How a Minibinder Meets a Relaxase Domain Protein: Questions and Answers

The target is Relaxase/mobilization nuclease domain protein, from Eubacteriales; the sequence may be one domain of it.

Target sequence: MLEEKAAAATAHHNELSAQIKAAEKRMAEIAVLRTHIINYAKTREIYVAYRQAGYSKKFCQEHEAEILLHQAAKNAFDDMGVKKLPKVRELQTEYAKLLEEKKKIYAEYRRSREEMRELLTAKANVDRLLKMDEEQKQEKEKDHDQR

Starting design, a minibinder: SEEEIRRIIEVFRRVLGKEKGRKLMRAIGPSDEAIDRYARLLREFEEAGGNDLAALLANPDFQELLQIYAKQGEALLEYVAQHS

Backbone model:
């Protein structure tokens, strides 16, 4: 009964921890993706001009920062497996939702940690008492048999 | 990890050490004043021996650099690759 309750509390705590980590991971991915979508749009005109200039070295030297930001955004989309770019507003909405969910989960996460700790401590105390009682019974039996 | 932090320090040392890298930083967003603070921070860290990562990680300017790297790392790494 106590062992089952301690195991259940531990499993619940671990599940909440995993949910927080998953939310944080997705929020970080949104931040990266949003940044590159903005950079991609801001530098599009310069990159089109670069292509029309035949990818000349002189044009590249004159606009290196913008060309580099545009290329980095394309590489990031490929690395993240993004085929169709989402709208920035949609990403901001998802980020806000994840942040709210994380805040709610975090309150329950802290409660679950306290419950887990309390039950594990109670189990350890009971196990210690049962071990002491078993050792005392064995000492009495040993003394009796040695008579 | 310490290895990752030291790689980030080296990336910014190379970026902030040249005018083209500073142009990239301005295009990313930081003001000239922020860029100067970042360069000074990393110079002072190196001059102090380059060993007190805990103090560096606690510094608000370095925390800003970590946020920039988290969002713009692809661009910063591409810059380093093209100017190595």
């Amino acid at each position: 009964m106590l062992e089952e309750k301690a195991a259940a509390a531990t499993a619940h705590h671990n599940e909440l921890s995993a949910q927080i980590k998953a939310a944080e991971k997705r929020m970080a991915e949104i931040a990266v993706l949003r940044t590159h979508i903005i950079n991609y749009a801001k530098t599009r005109e310069i990159y089109v001009a670069y292509r029309q200039a035949g990818y000349s070295k002189k044009f590249c030297q004159e606009h290196e920062a913008e060309i580099l930001l545009h290329q980095a955004a394309k590489n990031a989309f490929d690395d993240m497996g993004v085929k169709k770019l989402p709208k920035v507003r949609e990403l901001q909405t998802e980020y806000a939702k994840l942040l709210e969910e994380k805040k709610k989960i975090y309150a329950e996460y802290r409660r679950s940690r306290e419950e887990m700790r309390e039950l594990l401590t109670a189990k350890a105390n009971v196990d210690r008492l049962l071990k002491m009682d078993e050792e005392q019974k064995q000492e009495k039996e040993k003394d009796h048999d040695q008579r | 990890s310490e290895e990752e932090i030291r790689r980030i320090i080296e990336v910014f040392r190379r970026v902030l050490g040249k005018e083209k890298g500073r142009k990239l930083m301005r295009a990313i967003g930081p003001s000239d004043e922020a860029i100067d603070r970042y360069a000074r921070l990393l110079r002072e860290f190196e001059e102090a021996g380059g060993n007190d990562l805990a103090a560096l990680l606690a510094n608000p300017d370095f925390q800003e650099l970590l946020q920039i790297y988290a969002k713009q790392g692809e661009a910063l790494l591409e810059y380093v690759a093209q100017h190595s």

Every structure and every outcome below is computed by a model that scores predicted interfaces; nothing has been measured.

The starting design serves as the first template. Its A27, on helix 2, makes only slight contact with the target's K42, A65 and L69. What happens with A to W at position 27? The modelled interface deteriorates sharply, and the template stays as it is. The model no longer places the binder with confidence, so no new contacts can be read. Tryptophan is far larger than alanine, and probably there is too little room for it here.

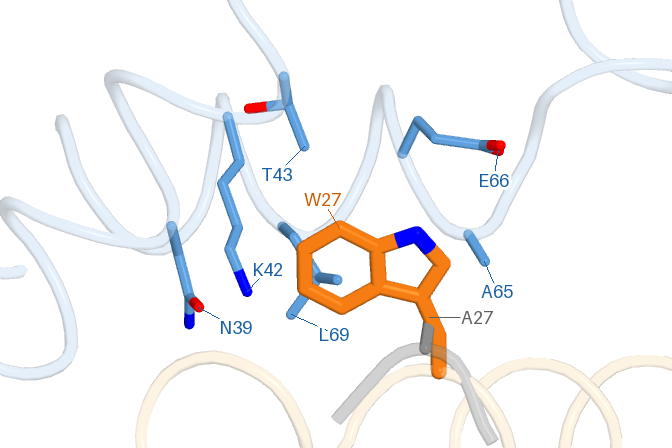
A to W at position 27, with the old side chain in gray, the new one in orange and the target's N39, K42, T43, A65, E66 and L69 in blue. Only one of the repeated predictions is pictured each time, with dashes for its possible hydrogen bonds; the text goes by what most predictions agree on, which may be fewer bonds.

Also on helix 2, the binder's K23 just grazes the target's A65. Does K to M at position 23 help or hurt? By the score this design is far inferior, and K23 remains in the template. Once again the predicted pose is not reliable. The slight contact made by K23 doesn't explain so large a drop.

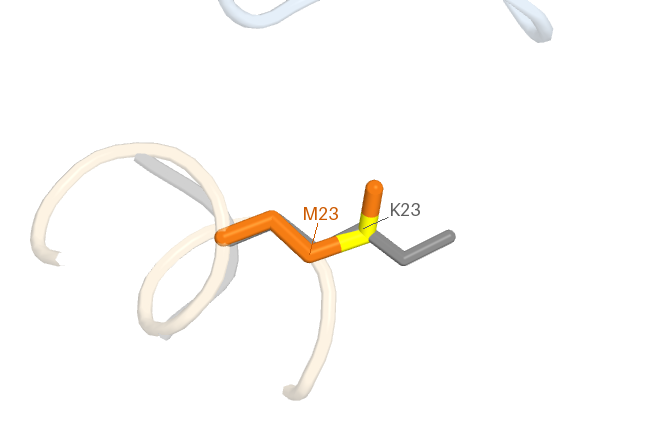
K to M at position 23, with no target residue close enough to be drawn.

The binder's L24, next along helix 2, rests against two target leucines, L68 and L69. What does L to E at position 24 do? Predicted affinity decreases greatly, so the template keeps its leucine. The model finds no dependable placement for this design. Glutamate brings a negative charge to a spot where the target offers nonpolar side chains, which is the likely reason.

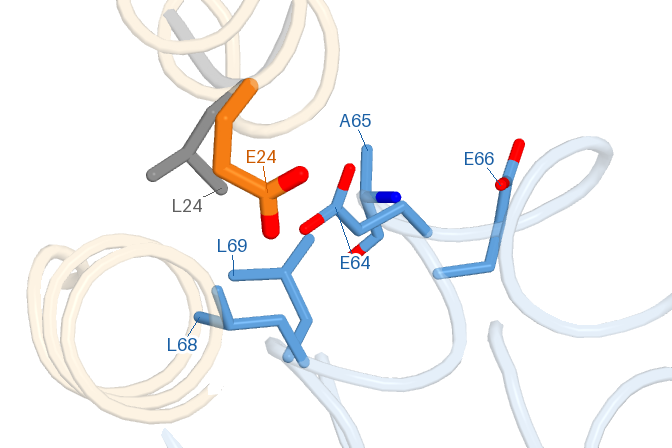
L to E at position 24, laid onto the earlier design's pose, with the target's E64, A65, E66, L68 and L69.

On helix 5, the binder's Q72 touches the target's T35 and hydrogen-bonds to its N39. Can histidine take over, with Q to H at position 72? The score says no, by a wide margin, and Q72 stays. The pose is too uncertain to show what H72 would touch. Histidine differs from glutamine in shape and may fail to replace the bond to N39.

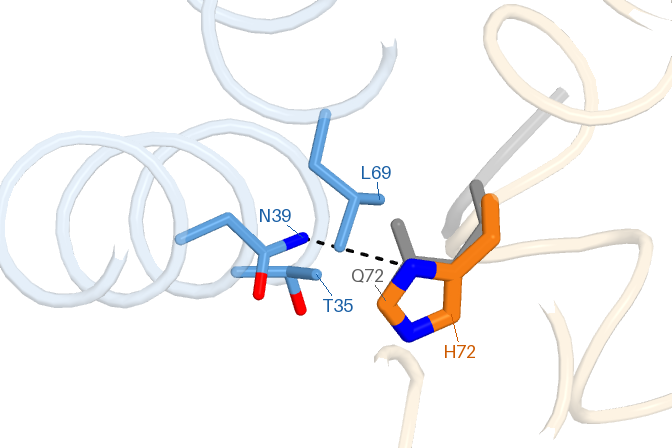
Q to H at position 72, with the target's T35, N39 and L69.

The binder's A75, on helix 5, lies lightly against the target's L68, L69 and A72. These are nonpolar neighbours, so how does a large nonpolar side chain fare, with A to F at position 75? The modelled interface is much worse, and the template is unchanged. Confidence in the binder's placement is lost. Phenylalanine suits the neighbours in polarity, so its bulk is the more likely problem.

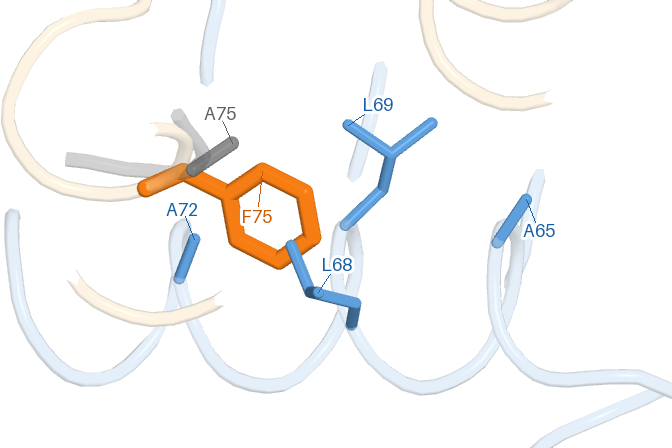
A to F at position 75, laid onto the earlier design's pose, with the target's A65, L68, L69 and A72.

The binder's K71, on helix 5, leans on the target's T35. What follows from K to L at position 71? Predicted affinity increases greatly, and this design becomes the new template, carrying L71 forward. The leucine still meets T35 and now also reaches the target's A31 and V32. An uncharged, nonpolar side chain probably suits those two nonpolar residues better than lysine does.

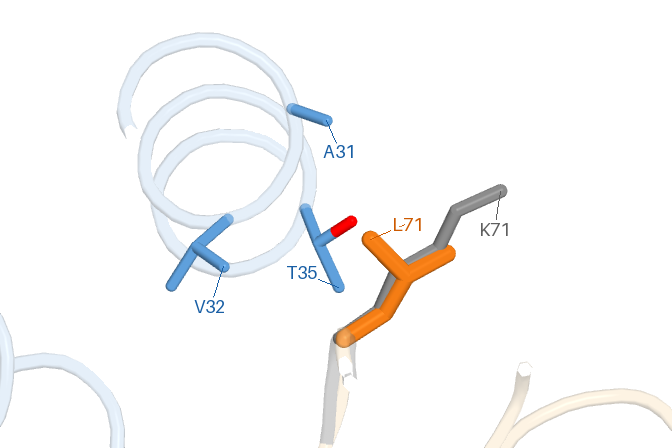
K to L at position 71, with the target's A31, V32 and T35.

With L71 in place, the binder's K23 still makes only slight contact with the target's A65. What does a branched nonpolar residue do there, with K to I at position 23? The score hardly moves, and the template keeps K23. Isoleucine grazes A65 just as lysine does. With so little contact before and after, there is probably little to win or lose.

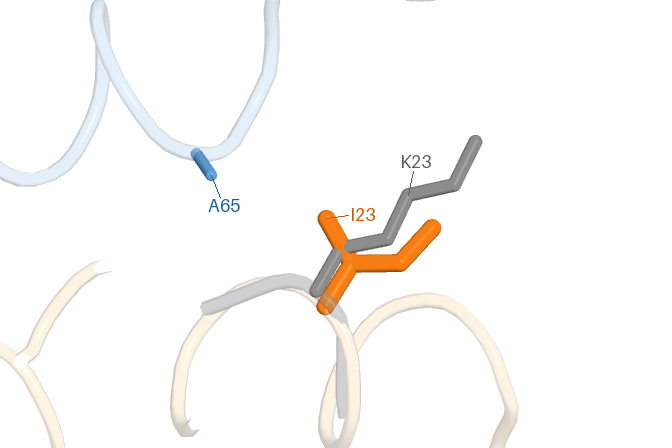
K to I at position 23, with the target's A65.

The binder's E78, on helix 5, sits against the target's L68. Is leucine a better partner, with E to L at position 78? This design is superior by the score, a plain gain though not a huge one, and it becomes the template, now holding both L71 and L78. The new side chain keeps L68 and adds the target's Q71 and A72. Trading a charge for a nonpolar surface beside L68 and A72 is the likely benefit.

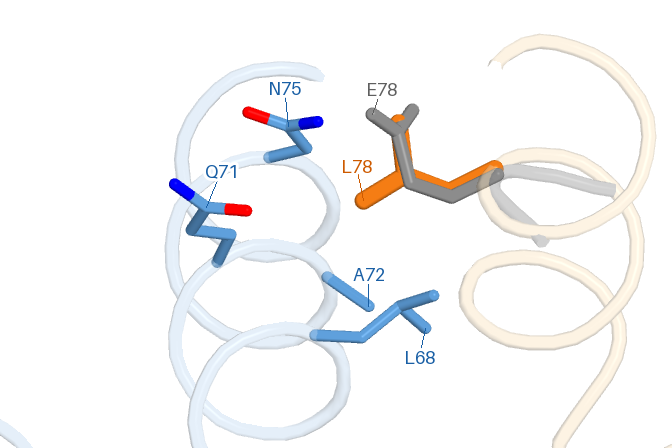
E to L at position 78, with the target's L68, Q71, A72 and N75.

In this template the binder's E74, on helix 5, touches the target's A72, N75 and A76, while its negative charge lies close to that of the target's D79. What if both the charge and most of the side chain go, with E to A at position 74? Predicted affinity is essentially unchanged, and E74 stays. The alanine makes only faint contact with the target's H36 and A72. Neither the lost contacts nor the nearby like charge seems to weigh much in this prediction.

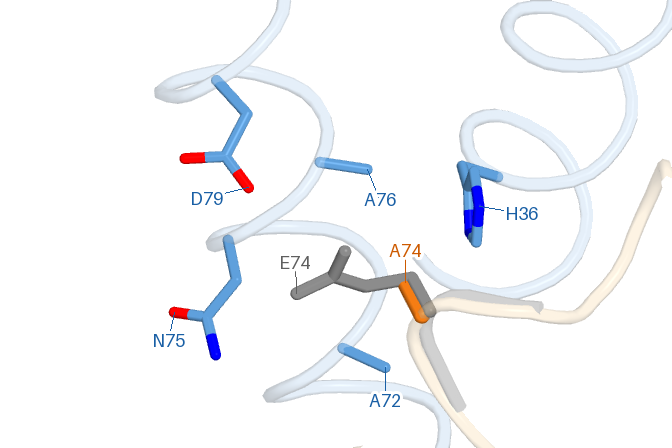
E to A at position 74, with the target's H36, A72, N75, A76 and D79.

The binder's A75 still lies lightly against the target's L68, L69 and A72. How does a long, positively charged side chain do, with A to R at position 75? The modelled interface deteriorates severely, so the alanine remains. The model cannot settle on a pose it trusts. Arginine is both bulky and charged, and either property could be unwelcome beside these small and nonpolar residues.

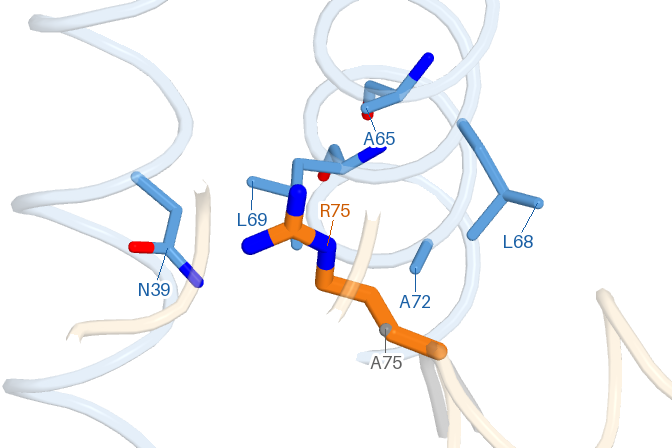
A to R at position 75, laid onto the earlier design's pose, with the target's N39, A65, L68, L69 and A72.

The binder's A34, on helix 3, has no lasting contact with the target. Does it matter if a positive charge is added, with A to K at position 34? The score stays level, and the template is kept. Lysine finds no steady partner on the target either, which probably accounts for the lack of effect.

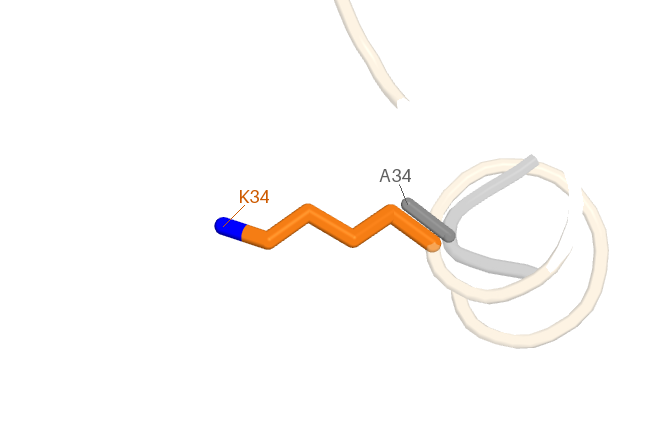
A to K at position 34, with no target residue close enough to be drawn.

The binder's N59 lies in a loop and likewise makes no steady contact with the target. What does a negative charge do here, with N to D at position 59? Predicted affinity holds steady, and N59 stays in the template. The aspartate touches nothing on the target consistently, so this position probably lies outside the working interface.

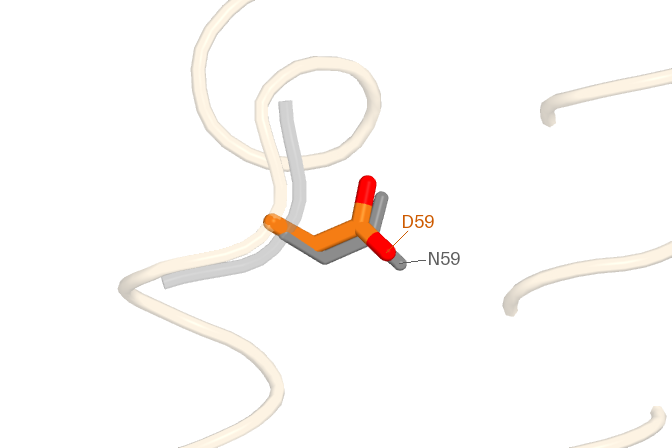
N to D at position 59, with no target residue close enough to be drawn.

The template's L71 covers the target's A31, V32 and T35. Is a slightly smaller nonpolar residue enough, with L to V at position 71? This design is inferior by the score, a clear step down but not a collapse, and the leucine stays. Valine keeps T35 but loses A31 and V32. Elsewhere, the binder's E74 gains a hydrogen bond to the target's N75, while L78 loses its contact with L68. Valine's shorter side chain probably reaches too little of the target.

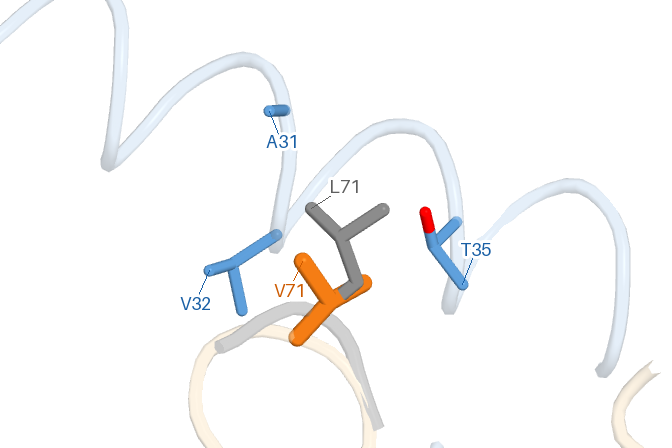
L to V at position 71, with the target's A31, V32 and T35.

The binder's L24 still rests on the target's L68 and L69. Can an aromatic but more polar ring stand in, with L to H at position 24? Predicted affinity falls heavily, and L24 is retained. The histidine holds no steady contact with the target at all. Its polarity is probably a poor match for the two leucines.

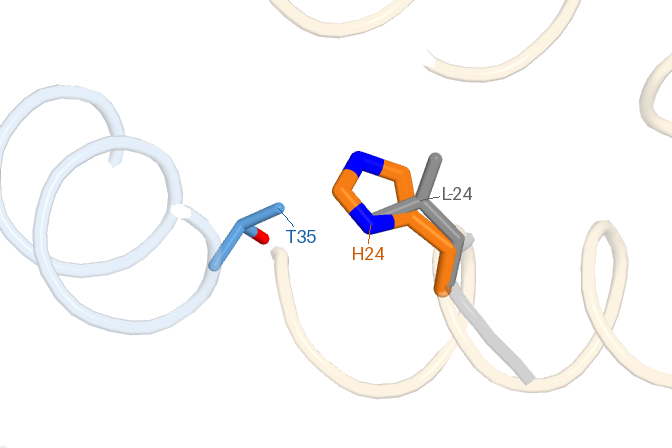
L to H at position 24, with the old binder laid onto the new pose and the target's T35.

The binder's K23 makes its usual slight contact with the target's A65. Does K to L at position 23 change the picture? The result is a near tie, and the template stands. L23 also only skims A65. Elsewhere, the side chain of the binder's K20 gains a hydrogen bond to the backbone of the target's Q61, and E74 gains one to N75. These additions bring no visible benefit, and the contacts don't say why.

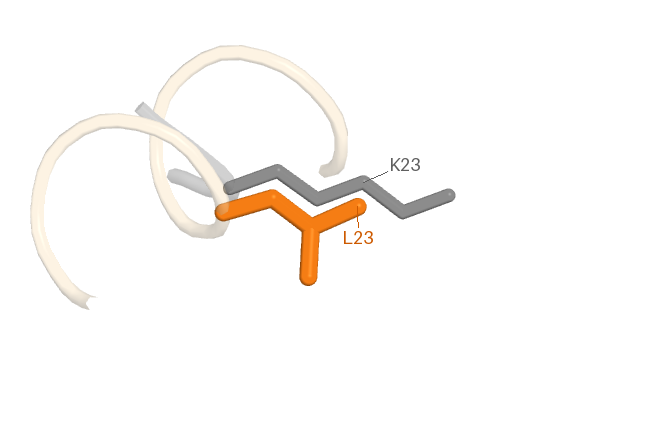
K to L at position 23, with no target residue close enough to be drawn.

What if the positive charge at this same position is kept but carried by a larger side chain, with K to R at position 23, where lysine just meets the target's A65? The modelled interface neither improves nor deteriorates noticeably, so K23 stays. Arginine too makes only slight contact with A65. Around it, the binder's E74 gains a hydrogen bond to the target's N75, K20 loses its salt bridge with E64, and L24 loses L68. These shifts may roughly offset one another.

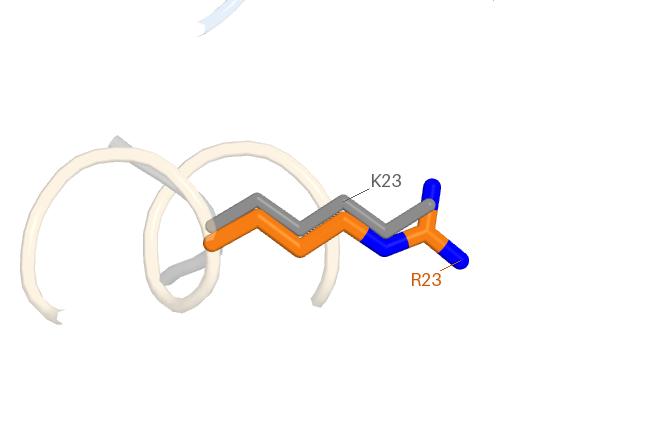
K to R at position 23, with no target residue close enough to be drawn.

And if the charge is reversed, with K to D at position 23, again starting from a lysine that only brushes the target's A65? The score is about even, and the template is unchanged. Aspartate makes the same slight contact. Nearby, the binder's K20 gives up its salt bridge with the target's E64, and its side chain hydrogen-bonds to the backbone of Q61 instead. One polar contact may stand in for the other.

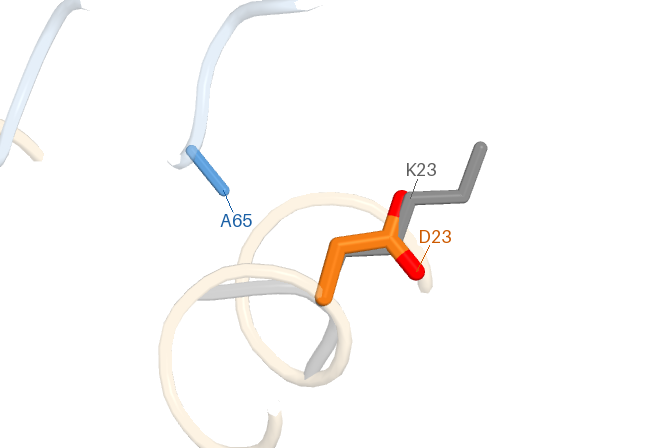
K to D at position 23, with the target's A65.

The binder's K20, on helix 2, forms a salt bridge with the target's E64. Does the other common positive side chain serve as well, with K to R at position 20? The two are practically equal by the score, and K20 remains. Arginine makes the same salt bridge, so the opposite charges still pair, which probably explains the match.

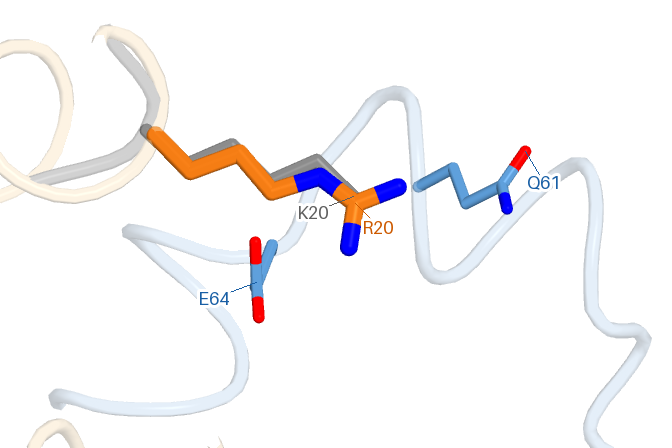
K to R at position 20, with the target's Q61 and E64.

The binder's E74 touches the target's A72, N75 and A76, with its charge near that of D79. What if only the charge is removed, with E to Q at position 74? Predicted affinity shows no real shift, and E74 is kept. Glutamine still meets N75 and A76, and it gains a hydrogen bond to D79. Since this brings no gain, the like charge probably costs little in the model.

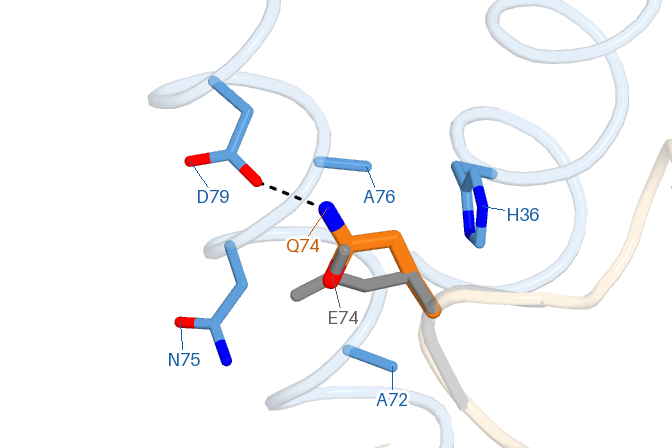
E to Q at position 74, with the target's H36, A72, N75, A76 and D79.

The best design overall is therefore the start with two changes, K to L at position 71 and E to L at position 78, and its predicted affinity is far above that of the start.

Final design: SEEEIRRIIEVFRRVLGKEKGRKLMRAIGPSDEAIDRYARLLREFEEAGGNDLAALLANPDFQELLQIYALQGEALLLYVAQHS

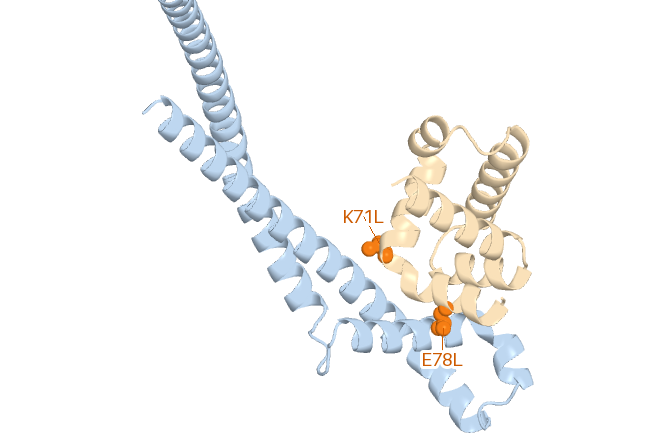
The whole final complex, with the target in pale blue, the binder in pale orange and the side chains that differ from the start as orange spheres.

What does this target want from a binder? The predictions favor nonpolar side chains of good reach on helix 5: leucine at position 71, against the target's A31, V32 and T35, and leucine at 78, against L68, Q71 and A72. Valine at 71 is predicted to be weaker. On helix 2, position 24 needs a nonpolar residue over the target's L68 and L69; glutamate and histidine both fail there in the model. Position 75 is best left small, since phenylalanine and arginine both do badly, and tryptophan at 27 suggests the same caution. Glutamine at 72, which bonds to N39, is worth keeping, though only histidine has been tried in its place.

Other positions are more forgiving. A positive charge at 20 can pair with the target's E64, and lysine and arginine serve equally. Position 74 accepts glutamate, alanine or glutamine. Position 23 accepts isoleucine, leucine, arginine and aspartate; methionine does badly, but it was tried only in the starting design, so the reason stays open. The single changes tried at 34 and 59, away from the target, make no difference.